Researcher: The target is a bacterial nucleotidyltransferase: MGNKTSIDIELLKQFCQKYHIRKISIFGSYLTDKYDESKSDIDLLAEFDKEHVPDLFSFSGMELELSESLGHKIDLRTAGDLSRFFRDDVLKKAKVIYEQ

The starting nanobody, numbered sequentially along its chain, is: QVQLVESGGGLVQAGGTLKLSCAASGSVSGILVMAWYRQAPGKQRELVASIDNNGLLDYADSVKGRFTISKDNAENTLYLRMNSLKPEDTAVYYCKAVQYTRTTLTAYWGQGTQVTVSS

Predicted structure:
């Protein structure tokens, strides 16, 4: 198995700037998920400040826009979206790919 | 581009030891994490162990205490020392690296090395 999967970082940075995302990190199966059949191809953790937290409808629209822009299915999450048990492990292992 | 080549697999008796290597070559700067996965026939590929660029280790429960992951940063080589091998450890072992550059974030996979543990 000699395949690869790539993500365009410049498109991701532009997206974060557009939506005032302070920090975005990658986690999950792209890094070291225990399942190789995860439905989420690319798991991203977004941090907004309190003044820019989107509502649920806007957040779902952001996820779809980013998926189309990058050409991969994106699972966009915030720390509040993660279960308490899963959250600590994710935060420890996540790798920052953009931060203001 | 990063190329990953696994080696060190083979046939070993239960209770034995093997050391796998994964040599990373090419443009190897920016590697965030390297990991070993394994896949037995008819089963899903599973994470065995990982080491990130800060040295954080993670192991599957089934291998804790028996396997040790390590990395030689000067040689860009990932290792997996496997002690107390069991027949259920029989699988193809794959190396994975995730690289971050200014323009891309990319996951690379090696071609795999077979480990067979006889009872």
């Amino acid at each position: 198995m000699g395949n690869k999967t790539s993500i365009d970082i410049e498109l991701l940075k532009q997206f974060c700037q557009k939506y005032h995302i302070r920090k975005i990190s990658i986690f999950g199966s792209y890094l070291t998920d225990k399942y190789d059949e995860s439905k989420s191809d690319i798991d991203l953790l977004a941090e907004f400040d309190k003044e820019h937290v989107p509502d649920l409808f806007s957040f779902s629209g952001m996820e779809l826009e980013l998926s189309e822009s990058l050409g991969h299915k994106i699972d966009l999450r915030t720390a509040g979206d993660l279960s308490r048990f899963f959250r600590d492990d994710v935060l420890k292992k996540a790798k920052v790919i953009y931060e203001q | 581009q990063v190329q990953l080549v696994e080696s060190g697999g083979g046939l070993v008796q239960a209770g034995g030891t093997l050391k796998l290597s994964c040599a990373a070559s090419g443009s190897v700067s920016g590697i965030l994490v390297m990991a070993w996965y394994r896949q037995a026939p008819g089963k899903q590929r599973e994470l065995v162990a990982s080491i990130d660029n800060n040295g954080l280790l993670d192991y599957a429960d089934s291998v804790k205490g028996r396997f040790t992951i390590s990395k030689d940063n000067a040689e860009n080589t990932l290792y997996l020392r496997m002690n107390s091998l069991k027949p259920e450890d029989t699988a193809v072992y794959y190396c994975k690296a995730v690289q971050y550059t200014r323009t891309t974030l990319t996951a690379y996979w090696g071609q795999g090395t077979q480990v067979t543990v006889s009872s």

Modeller: Every structure and binding outcome here is computed, not measured.

Researcher: What does A107P do in the binder's CDR3?

Modeller: It is predicted to be harmless, without improving on the start. Proline lacks a backbone NH, and alanine's hydrogen bonds to target T5 and Y30 disappear. The ring packs against target K4 and Y30, while new framework contacts with target Y35 and D36 may compensate.

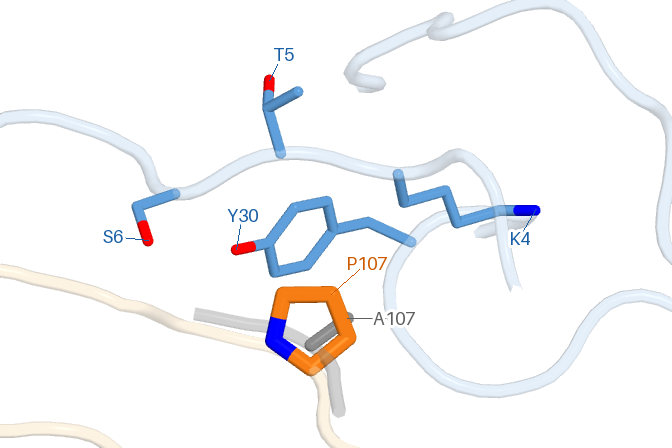
A107P near target K4, T5, S6 and Y30, with the old side chain gray, the new orange and target residues blue. Throughout, dashed lines are the polar contacts of just the one model drawn; the text goes by what most predictions agree on, which may be fewer bonds.

Researcher: And T104R, in the same loop?

Modeller: It scores level with the start, which stays. Threonine only grazes target I7 and I9. The longer arginine hydrogen-bonds to target S6 and lies against D8, for no net benefit.

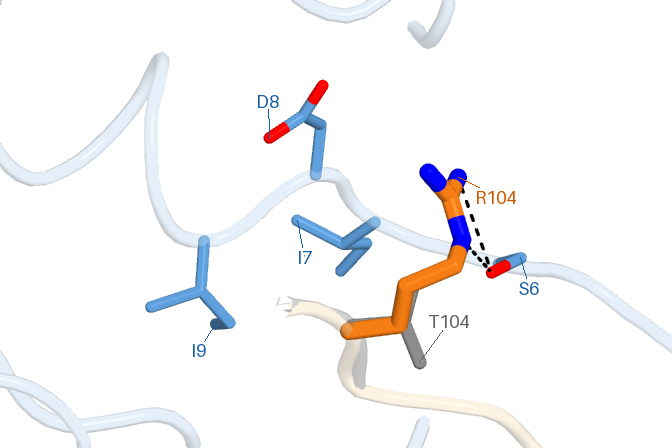
T104R beside target S6, I7, D8 and I9.

Researcher: What about L32A in CDR1?

Modeller: Predicted binding is far weaker, and no reliable complex emerges. Leucine rests against target K95, whose long hydrocarbon stem suits a greasy partner. Alanine may be too short to provide that support.

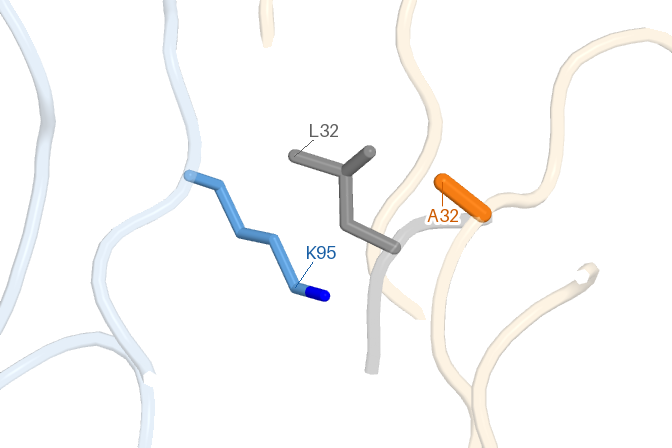
L32A beside target K95.

Researcher: How does T104S compare with the start?

Modeller: The modelled interaction is essentially unchanged, so the start remains the running best. Serine brushes target I7 and I9 as lightly as threonine does, suggesting that the missing methyl contributes little.

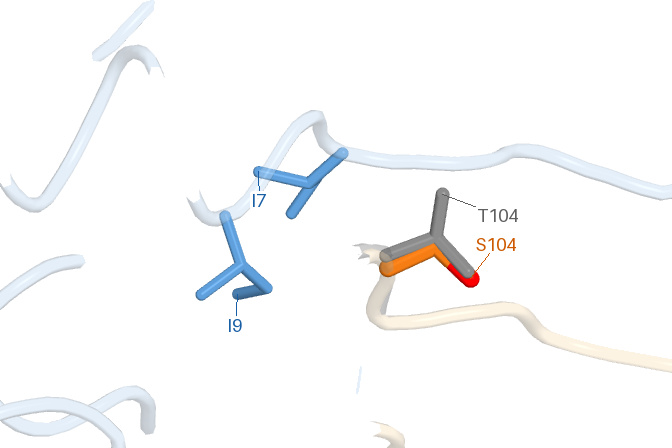
T104S near target I7 and I9.

Researcher: Suppose T104R and A107P come together?

Modeller: This candidate scores above the start and becomes the running best. Arginine lies against target S6, and proline against K4 and Y30. The binder's framework residues Y37, Q44 and R45 gain contacts with target Y35 and D36. Neither replacement helps alone, and the contacts don't clearly explain why the pair does.

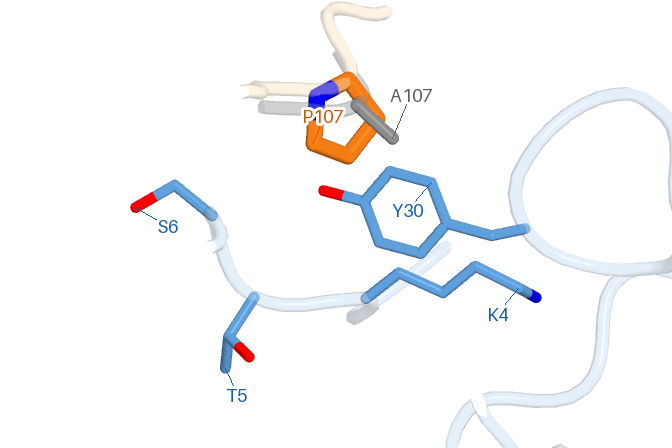
A107P with target K4, T5, S6 and Y30.

Researcher: On that design, what does Y100L do in CDR3?

Modeller: It is expected to enhance affinity and is carried forward. Leucine gives up tyrosine's hydrogen bond to the backbone of target I97 but still packs against I9 and I97. A compact hydrocarbon side chain may fit these isoleucines better.

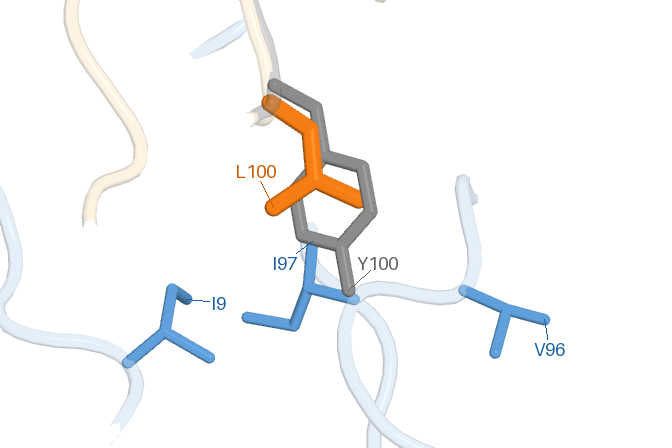
Y100L near target I9, V96 and I97.

Researcher: And T106S, further along the loop?

Modeller: It is predicted to be harmless, with no gain, so threonine stays. Serine loses the packing against target S6 but keeps the hydrogen bond, suggesting that the methyl is dispensable.

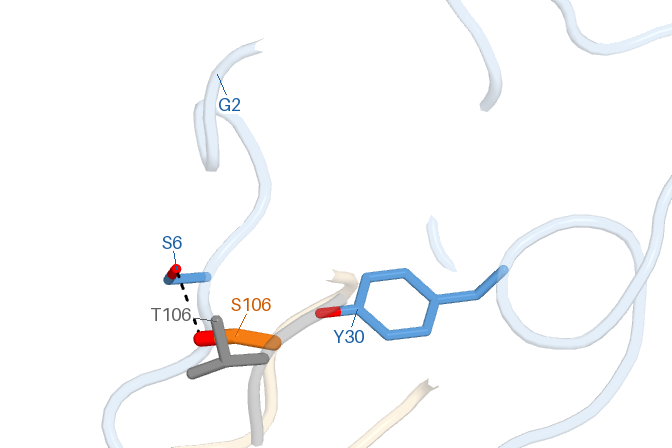
T106S with target G2, S6 and Y30.

Researcher: What happens with R104Q?

Modeller: Predicted binding holds steady, and arginine is retained. It packs against target S6 and hydrogen-bonds to its backbone, whereas glutamine only skims S6, I7 and I9. Neither those contacts nor the positive charge seems essential.

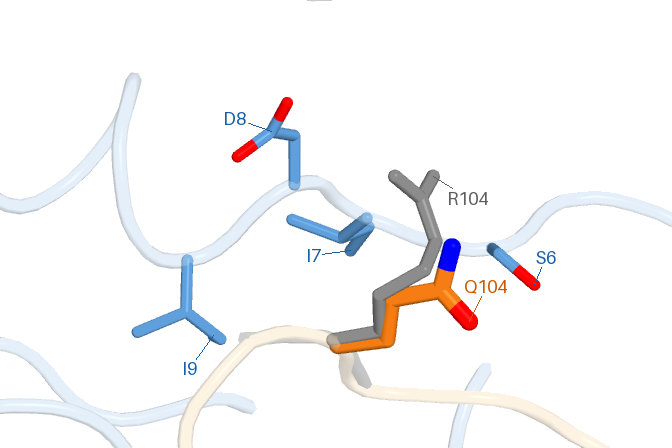
R104Q near target S6, I7, D8 and I9.

Researcher: How does P107I fare?

Modeller: It scores about level with the running best, which keeps proline. Isoleucine restores the backbone hydrogen bonds to target T5 and Y30 and, like proline, packs against Y30. Either side chain appears adequate.

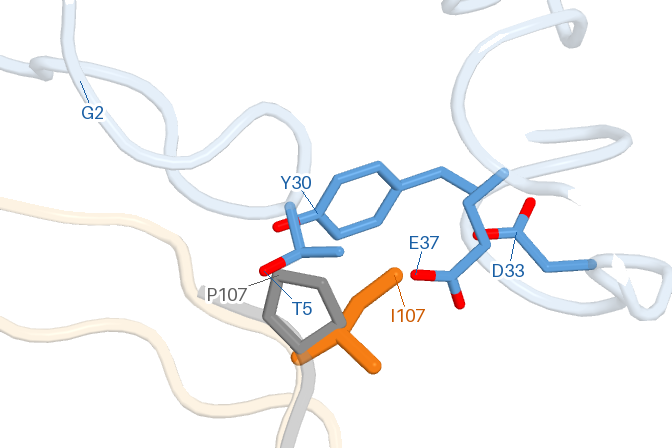
P107I among target G2, T5, Y30, D33 and E37.

Researcher: What about R104N with L105D?

Modeller: The pair is predicted to be very harmful, leaving no trustworthy binding arrangement. Arginine contacts target S6, while leucine nestles among target I7, I26, Y30 and I97. Burying a charged aspartate in that hydrophobic pocket is the likely problem, though the replacements aren't separated here.

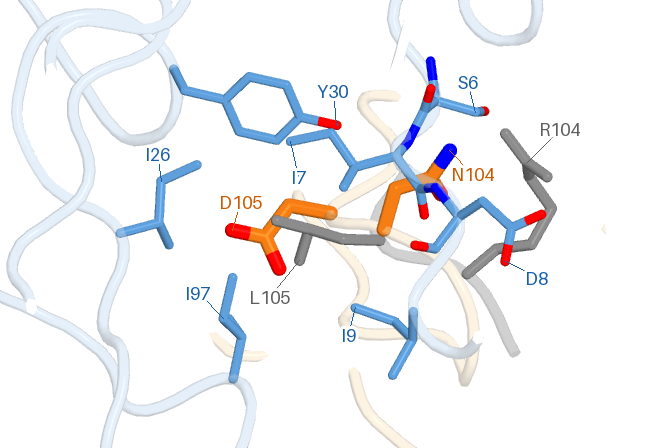
R104N and L105D laid onto the earlier design's pose, with target S6, I7, D8, I9, I26, Y30 and I97.

Researcher: And K96M, at the base of CDR3?

Modeller: The modelled interaction gets weaker. Lysine hydrogen-bonds to the backbone of target Y30 and L31, while methionine makes no lasting contact. It has similar reach, but no amino group to offer those carbonyl oxygens, which probably explains the loss.

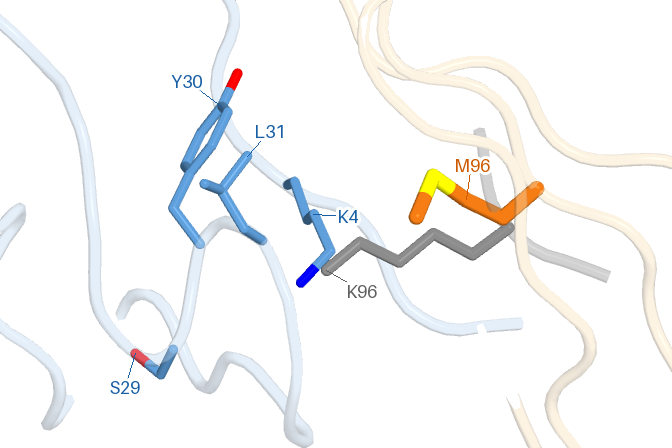
K96M near target K4, S29, Y30 and L31.

Researcher: What if K96V comes with V98W?

Modeller: That candidate scores below the running best. Tryptophan keeps valine's packing on target Y30 and L31 and also reaches K4, but position 96 loses its hydrogen bonds to the target backbone. Losing lysine could account for the result, so tryptophan's own effect is unknown.

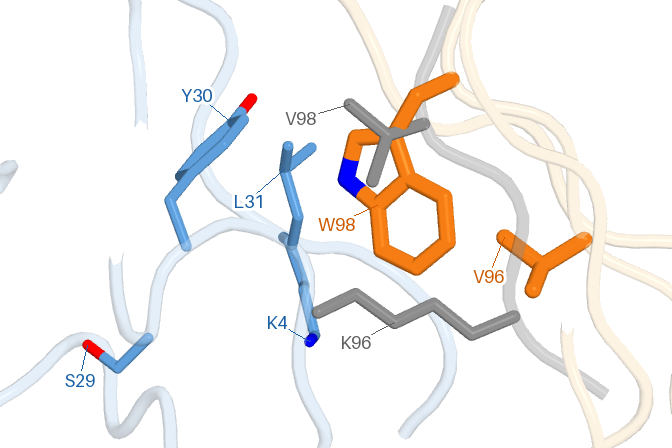
K96V and V98W with target K4, S29, Y30 and L31.

Researcher: What does N53D do in CDR2?

Modeller: Predicted binding is stronger, making this the running best. Asparagine's hydrogen bond to target K95 becomes a salt bridge, alongside the one from binder D52. Adding negative charge without changing size plausibly suits that lysine. Binder K96 also gains a hydrogen bond to the backbone of target S29.

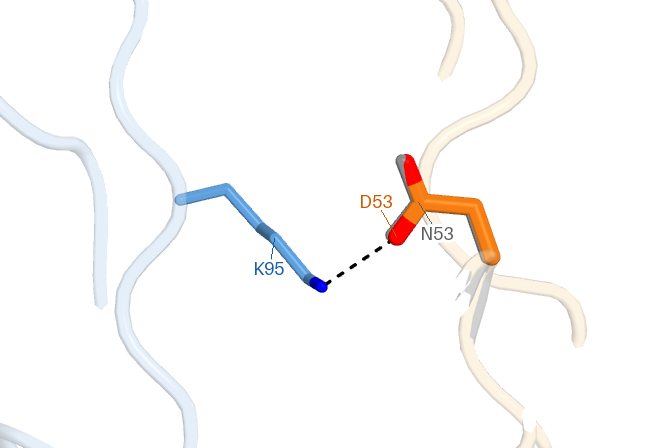
N53D beside target K95.

Researcher: And D58Y, also in CDR2?

Modeller: It is expected to reduce affinity. Aspartate forms a salt bridge with target K93, which the uncharged tyrosine hardly reaches. Framework contacts with target D36 also disappear, so the cost may extend beyond the charge pair.

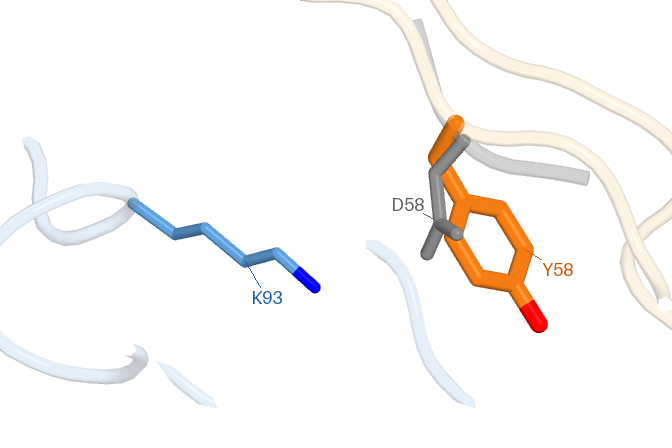
D58Y beside target K93.

Researcher: How about D58E together with V33T in CDR1?

Modeller: The modelled interaction gets weaker. Glutamate preserves the salt bridge to target K93, but the more polar threonine loses valine's close packing on target L31. Some framework contacts go too. Either the added polarity or the longer acid could be responsible.

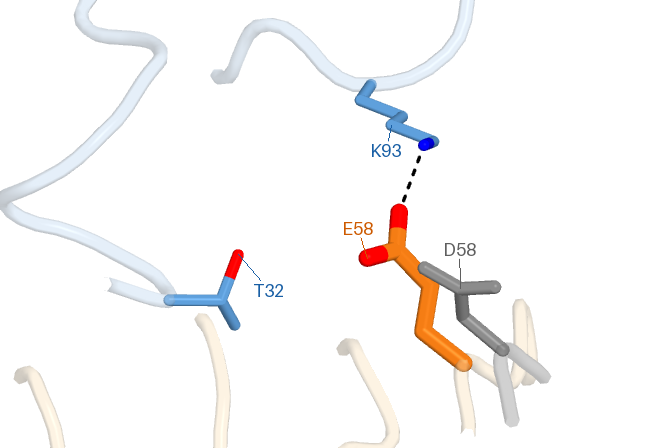
D58E with target T32 and K93.

Researcher: What does restoring alanine with P107A do?

Modeller: It is predicted to be harmful, so proline stays. Alanine regains backbone hydrogen bonds to target T5 and Y30 but loses the packing on K4, and framework contacts with target Y35 and D36 drop away. Since isoleucine was tolerated earlier, side-chain bulk may matter more here than proline's rigidity.

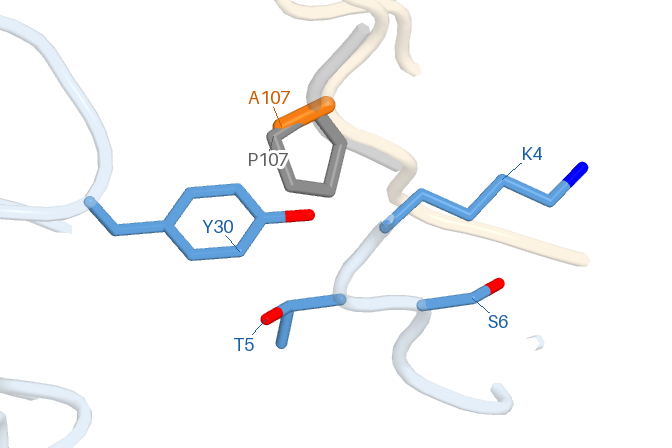
P107A near target K4, T5, S6 and Y30.

Researcher: And L105H on its own?

Modeller: It scores far below the running best, with no dependable bound structure. Leucine fills the pocket of target I7, I26, Y30 and I97, while its backbone hydrogen-bonds to I7 and Y30. Histidine's flat, polar ring probably fits poorly, consistent with the aspartate result.

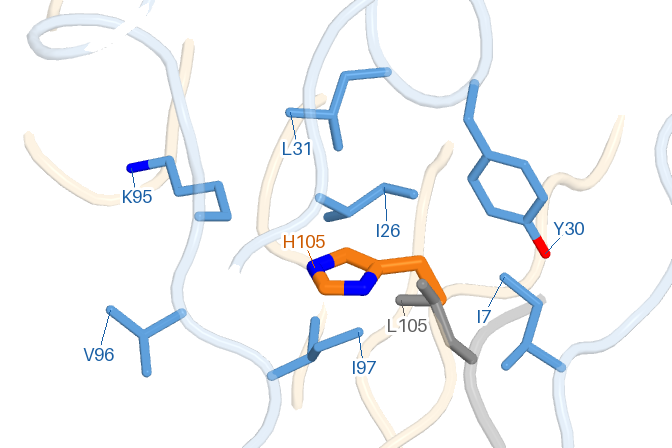
L105H laid onto the earlier design's pose, with target I7, I26, Y30, L31, K95, V96 and I97.

Researcher: Which design comes out best overall?

Modeller: The one carrying N53D, Y100L, T104R and A107P. It scores far above the start, with a confidently modelled interface: QVQLVESGGGLVQAGGTLKLSCAASGSVSGILVMAWYRQAPGKQRELVASIDDNGLLDYADSVKGRFTISKDNAENTLYLRMNSLKPEDTAVYYCKAVQLTRTRLTPYWGQGTQVTVSS

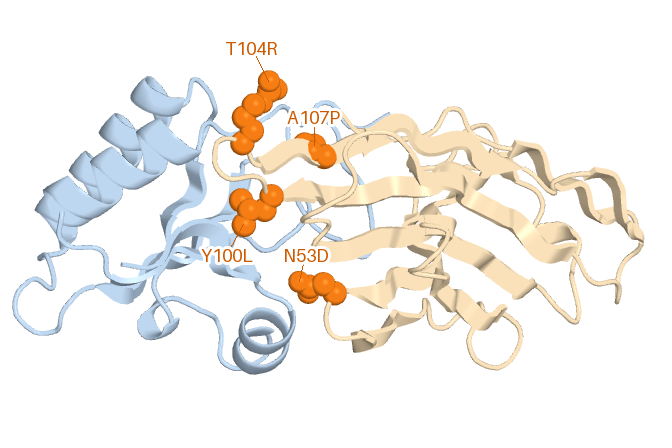
The whole final complex, with the target pale blue, the binder pale orange and side chains that differ from the start as orange spheres.

Researcher: What does this target want from a binder?

Modeller: The predictions favor a CDR3 whose backbone pairs with target I7 and I9, with binder L105 filling the hydrophobic pocket and L100 resting on target I9 and I97. They favor lysine at binder position 96 for the target's backbone at S29 to L31, and leucine at 32 against target K95. Binder aspartates at 52, 53 and 58 complement target K95 and K93, while the framework lies along target T32 to D36.

At binder position 107, proline or isoleucine looks preferable to alanine once R104 is present. Position 104 tolerates several polar side chains, and 106 accepts serine or threonine. The predictions argue against polar or charged residues at 105, shrinking L32 to alanine, removing K96's amino group, or trading D58 for tyrosine.